The target was an antitoxin Xre/MbcA/ParS-like toxin-binding domain-containing protein from Roseobacteraceae.

Target sequence: MTEAGDVYPLPTDIATRLSELGMTGAAHTESVKFVYSLRKWTGDTDAAFEWFSELPLPSFGGRTAADLVREGRVDAVKGYIERVATGGFA

Starting minibinder: SLSEKEIERLIISIYSERIAEEFAKNLEAAERAFEELYEVLLNFPKEEGLKIFRFAFPNILAEMEARGYDPKKYGKDVIRFYEEVEKRIKER

Folding the sequences together gives this model.
Amino acid sequence: MTEAGDVYPLPTDIATRLSELGMTGAAHTESVKFVYSLRKWTGDTDAAFEWFSELPLPSFGGRTAADLVREGRVDAVKGYIERVATGGFA
Amino acid sequence: SLSEKEIERLIISIYSERIAEEFAKNLEAAERAFEELYEVLLNFPKEEGLKIFRFAFPNILAEMEARGYDPKKYGKDVIRFYEEVEKRIKER
Repeated sequence: MTEAGDVYPLPTDIATRLSELGMTGAAHTESVKFVYSLRKWTGDTDAAFEWFSELPLPSFGGRTAADLVREGRVDAVKGYIERVATGGFA
Repeated sequence: SLSEKEIERLIISIYSERIAEEFAKNLEAAERAFEELYEVLLNFPKEEGLKIFRFAFPNILAEMEARGYDPKKYGKDVIRFYEEVEKRIKER
């Protein structure tokens, strides 16, 4: 199946797991991109999802990035991370 | 008592907040805060310390952004400090 021209689009596992968390629409689209960018630091998808969904952010009362996305506030935290992941400060 | 994961999360939380706060003072203070994190991570096996440090970096960036730091002004320095400490951990 996979060798016959089937392609697994990056980041399919992330998209599925975010849908299981109830994310839809623009929040889902933004979260897929954000979690994928975290892989630069965490090394793999499971670790990136662990950071996104479990790691508390002190400046937001211990909310996770996932919590901020659900609240429509992820723009407060994702800009630097995405810029550094793409080399935007070089 | 705290599990190892809870200890690692606490380290990340404390030092990401500390590093972001020290950038408001000056670059030398921020660099020293990175050094303090490095010293704490010496208490872990090399590969685990490296993982904790790499997890801390996006948390550091998030804390700096929450404080309104201009990425054009501070981005090169925070990346340089990260890369210097990461290299030291990797070369242990």

Nothing was measured in a lab: every structure and every effect described here came from computational prediction.

The first mutant was I79V, and the verdict was a large predicted loss. From the binder's fourth helix, I79 had rested against the target's V84 and F89. Valine, one carbon shorter, only grazed V84 and no longer reached F89. Elsewhere, the binder's P71 met target R83, while its R67 lost a hydrogen bond to target S59. Thinner hydrophobic packing may have contributed to the drop.

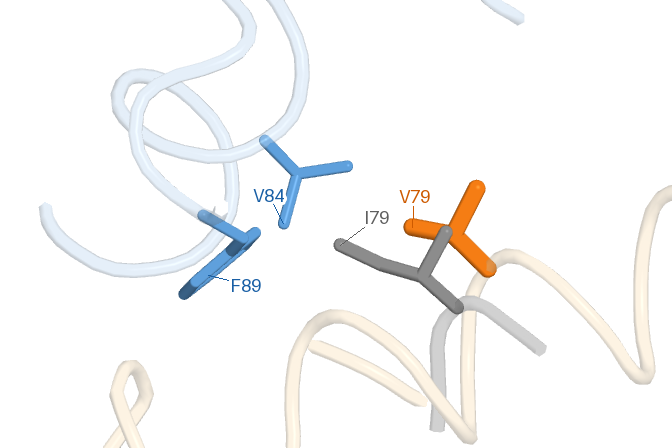
I79V beside the target's V84 and F89, with the old side chain in gray, the new one in orange and target residues in blue. These views use one predicted model apiece and draw its polar contacts as dashes; the text goes by what most predictions agree on, which may be fewer bonds.

With F55R, binding was likely to be far poorer. F55, in the binder's third helix, had lain against the target's T42, A47, E50 and W51, and the arginine mutant could not be placed reliably on the target. Even with an acid nearby, a flexible, charged side chain probably suited this largely nonpolar patch badly.

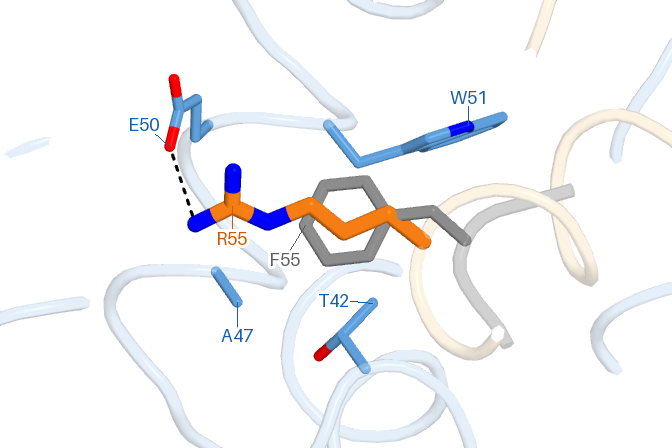
F55R with the target's T42, A47, E50 and W51.

The binder with S13D was predicted to underperform the incumbent, still the starting design, by a wide margin. S13, in the first helix, had only brushed the target's P58, yet aspartate left the complex without a dependable model. So faint a contact did not explain the result, though a negative charge may have been unwelcome so close to the interface.

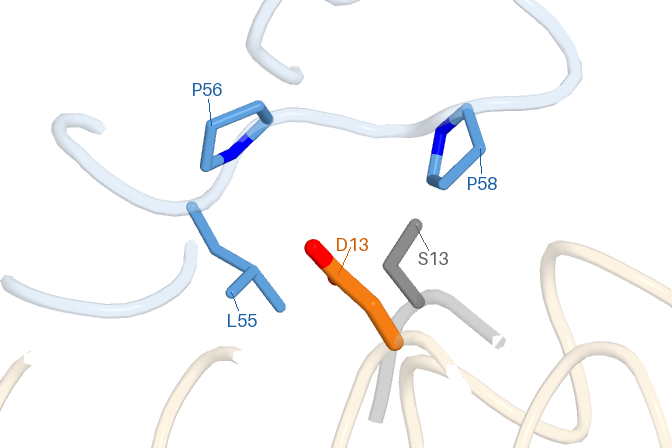
S13D near the target's L55, P56 and P58.

When it came to R9H, predicted binding suffered badly. R9, also in the first helix, had formed a salt bridge with the target's E54 and leaned on both E54 and L55. Histidine kept the L55 contact and made a hydrogen bond to target E50, but lost E54. A shorter, mostly neutral side chain was apparently no replacement for the charge pair.

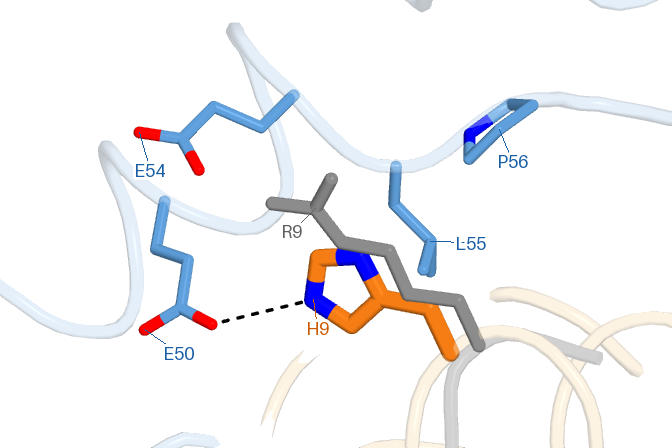
R9H with the target's E50, E54, L55 and P56.

R9W, at the same position, made the binder much worse in the prediction. Tryptophan still touched the target's E54 and L55 but could not form the salt bridge, and the binder's N59 lost its hydrogen bond to the backbone of target P56. Both substitutions at this site had given up the positive charge, which suggested that it mattered more than surface contact alone.

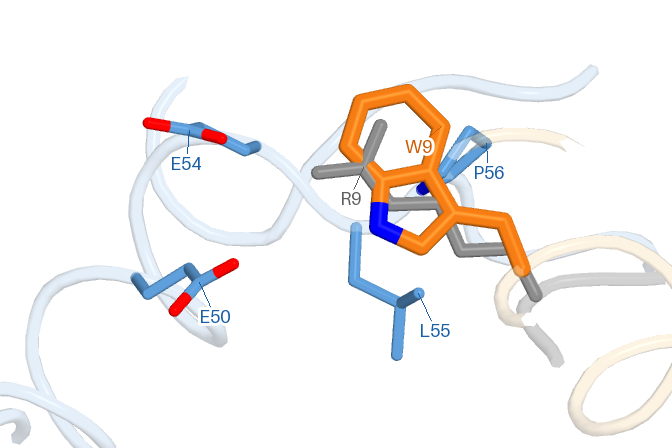
R9W with the target's E50, E54, L55 and P56.

Next came L61V, and the verdict was a steep predicted loss. L61 had reached from the third helix into a hydrophobic cluster formed by the target's Y80, I81 and V84. With valine, no trustworthy arrangement of the complex emerged. Valine is shorter and branches close to the backbone, so it plausibly failed to fill the space leucine had occupied.

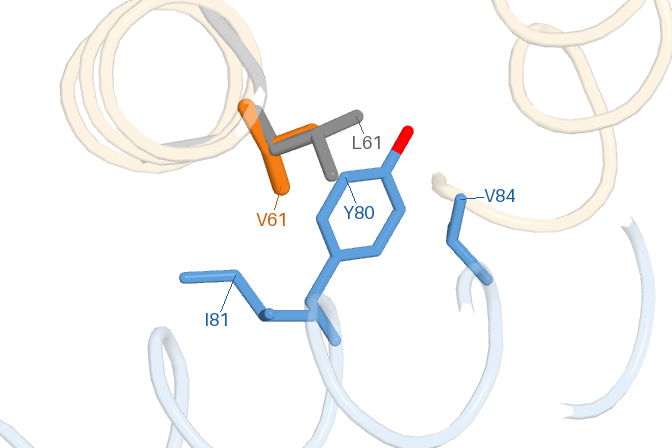
L61V with the target's Y80, I81 and V84.

With P58V, binding was likely to be better, and this mutant became the incumbent. The binder's P58, in the third helix, had touched the target's L38, W41, W51 and I81, and valine kept only W51 and I81. Nearby, however, binder K51 gained a salt bridge to target E50, and binder R54 settled against target W41 and T42. The binder's R9, E65 and R67 lost their contacts with target L55, A76 and S59, respectively. Proline lacks the backbone NH that helices use for hydrogen bonding, so replacing it may have let this stretch sit more favorably.

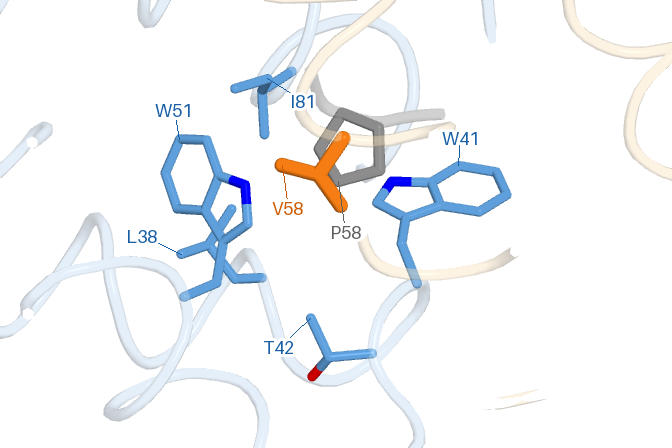
The binder's P58V with the target's L38, W41, T42, W51 and I81.

The binder with F57Y was predicted to fall short of the new incumbent. Either ring at this third-helix position lay against the target's W41, and the only contact lost was a distant one, between binder P71 and target R83. The contacts offered little explanation, though tyrosine's hydroxyl may have been awkward to accommodate in nonpolar surroundings.

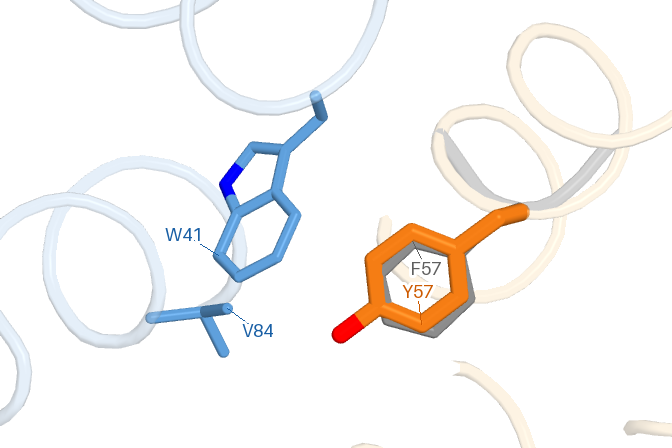
F57Y with the target's W41 and V84.

As for I79V, now made alongside V58, predicted binding was essentially unaffected, and the incumbent stayed. Valine again lost the target's F89, but this time it remained firmly against V84. That may have been why a substitution so costly in the starting design was tolerated here.

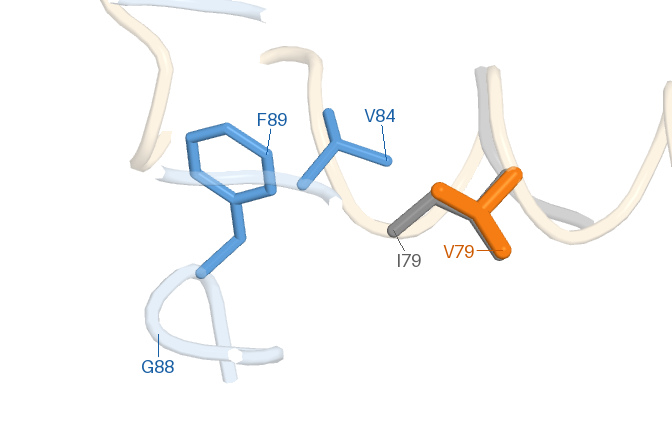
I79V with the target's V84, G88 and F89.

E65A made the binder far better in the prediction, and it was carried forward together with V58. E65, in the third helix, had touched the target's V77 and Y80 and formed a hydrogen bond with the Y80 backbone. Alanine gave up that bond but still touched both residues. The binder's A62 also gained a contact with target L57, while its I79 lost F89. Glutamate is costly to strip of water and alanine favors helices, so the small, neutral side chain probably fitted this hydrophobic surface more easily.

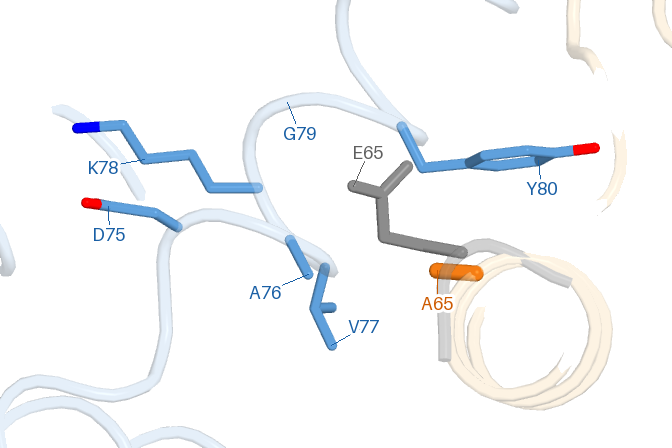
E65A beside the target's stretch from D75 to Y80, including V77.

The next mutant was A62I, and the verdict was a predicted loss. A62, in the third helix, had sat against the target's L57 and V77. Isoleucine kept those and added W51 and F60, but the binder's R9 no longer lay against target E54, and its L61 slipped away from target Y80. The extra bulk may have wedged the surfaces apart, making new local contacts at the expense of established ones.

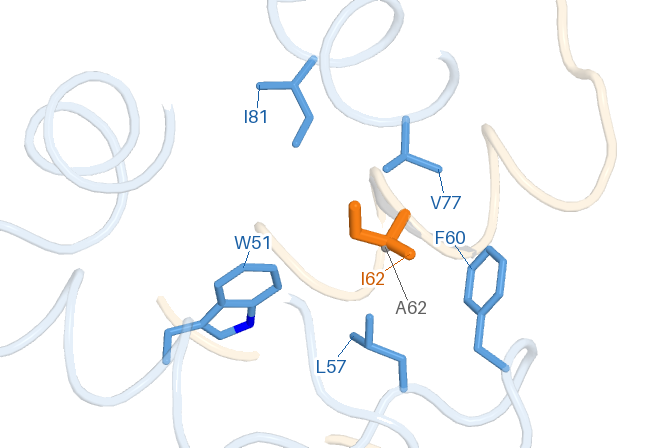
A62I with the target's W51, L57, F60, V77 and I81.

With S13Q, binding was likely to be comparable, so the substitution was not kept. Serine had skimmed the target's P56 and P58, whereas glutamine made fuller contact with P58. That a larger, neutral residue was tolerated fitted the idea that aspartate's charge had been the earlier problem, although the two were tested in different backgrounds.

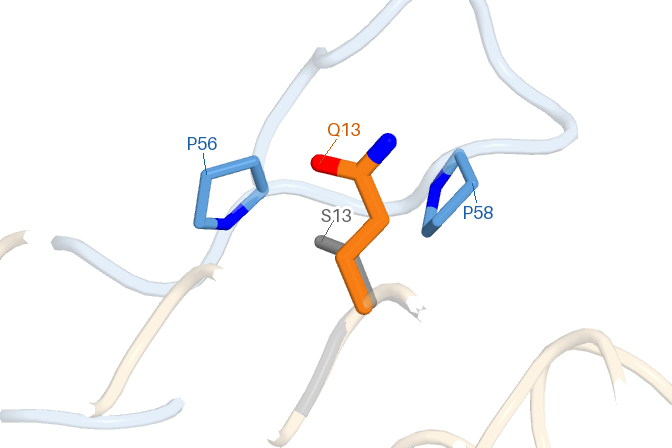
S13Q with the target's P56 and P58.

The binder with P71T was predicted to roughly match the incumbent, which remained in place. P71, in the fourth helix, had touched the target's Y80 and R83. Threonine kept only Y80, while the binder's I79 regained target F89. Neither the proline ring nor its R83 contact appeared essential.

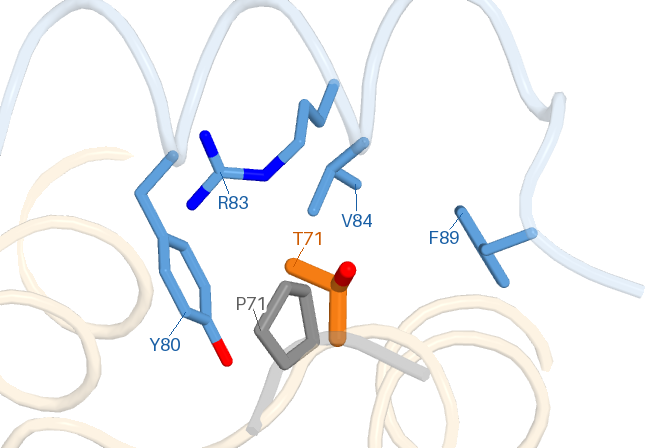
P71T with the target's Y80, R83, V84 and F89.

In the case of K5F, predicted binding suffered severely. K5, in the first helix, had formed a salt bridge with the target's E54, and the phenylalanine mutant yielded no convincing bound structure. As at position 9, an uncharged ring seemed a poor exchange for a positive side chain facing this acidic patch.

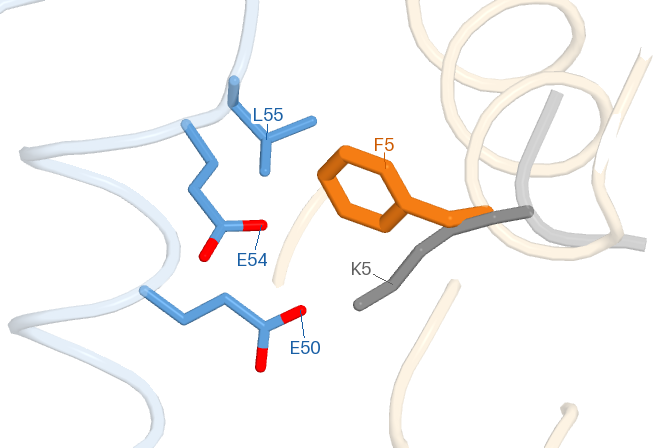
K5F, laid onto the earlier design's pose, with the target's E50, E54 and L55.

R54A made the binder much worse in the prediction. The third-helix arginine had lain along the target's W41 and T42, contacts that appeared with P58V. Alanine made no consistent contact with the target, and the binder's Y82 lost its hydrogen bond to the W41 backbone. Arginine had formed no salt bridge with the target here, so its value probably lay in a long side chain that could cover the tryptophan and its neighbor.

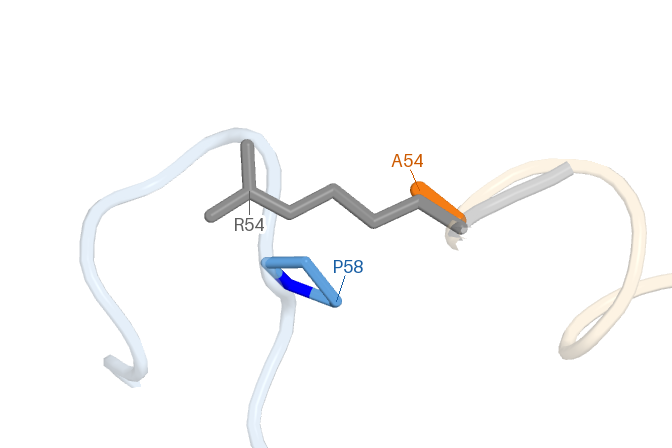
R54A, with the old binder laid onto the new pose and the target's P58 drawn.

I79V returned, this time alongside both V58 and A65, and the predicted verdict was neutral. In this incumbent, I79 touched the target's W41 and V84, and valine kept only W41. Losing V84 had accompanied a large drop in the starting design, so that contact alone could not explain the differing outcomes. The improved interface may simply have depended less on this position. Isoleucine was retained.

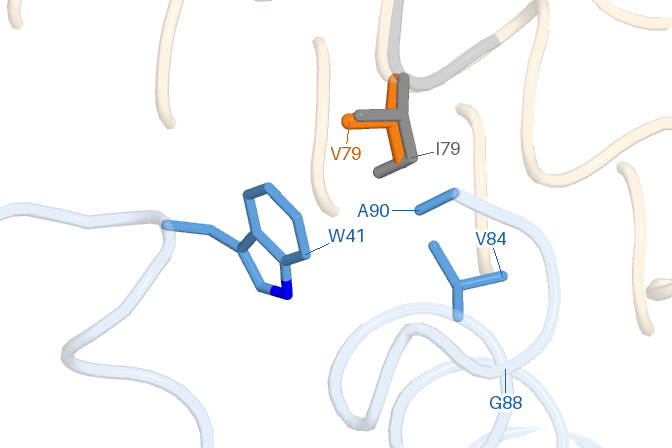
I79V with the target's W41, V84, G88 and A90.

With F55L, binding was likely to be about the same, and the incumbent stood. The binder's F55 had spanned the target's T42, A47, E50, W51 and L55. Leucine held on to just A47 and W51, and the binder's L61 lost target Y80. Set beside the earlier arginine mutant, this suggested that the site needed a hydrophobic side chain, though not necessarily an aromatic one.

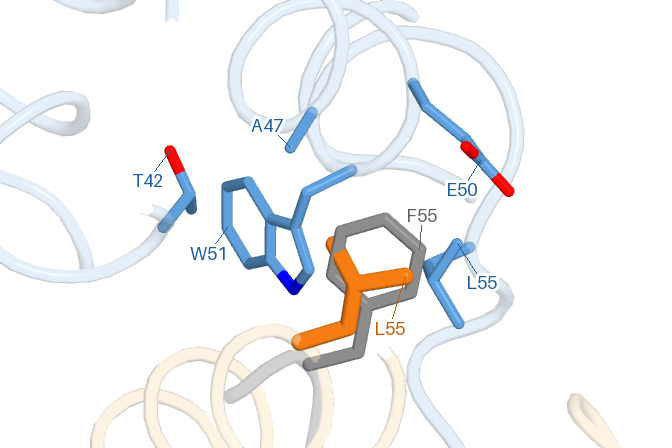
The binder's F55L with the target's T42, A47, E50, W51 and L55.

The best design overall carried two substitutions, P58V and E65A. It was predicted to bind far better than the starting design, and its interface was modelled with confidence.

Final minibinder: SLSEKEIERLIISIYSERIAEEFAKNLEAAERAFEELYEVLLNFPKEEGLKIFRFAFVNILAEMAARGYDPKKYGKDVIRFYEEVEKRIKER

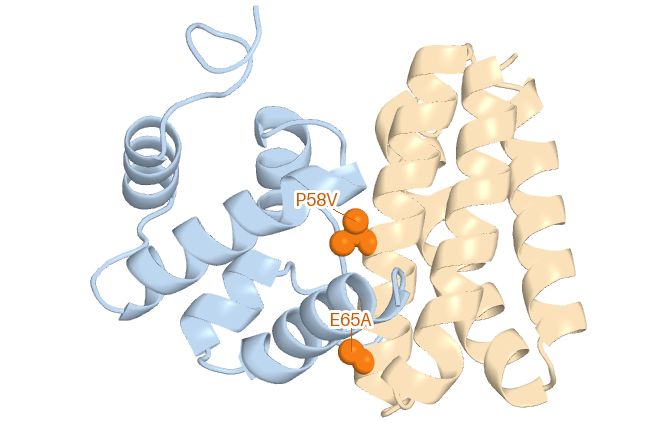
The final complex, with the target in pale blue, the binder in pale orange and the side chains that differ from the start as orange spheres.

Taken together, the predictions favored a binder whose third helix laid well-fitted, mostly nonpolar side chains across the target's W41, W51 and the surface from V77 to V84. That meant phenylalanine or leucine at binder position 55, phenylalanine at 57, valine in place of proline at 58 and leucine at 61. Positions 62 and 65, both facing target V77, did best as alanine. Around this core, the predictions favored the long R54 side chain against target W41 and T42, and the positive charges of K5 and R9 paired with target E54.

The changes to avoid, by the same predictions, were uncharged rings at binder positions 5 and 9, aspartate at 13, arginine at 55, glutamate at 65, a hydroxyl on the ring at 57, shortening at 54 or 61, and added bulk at 62. There was room for glutamine at 13 and threonine at 71, and for valine at 79 only once the third helix had been improved.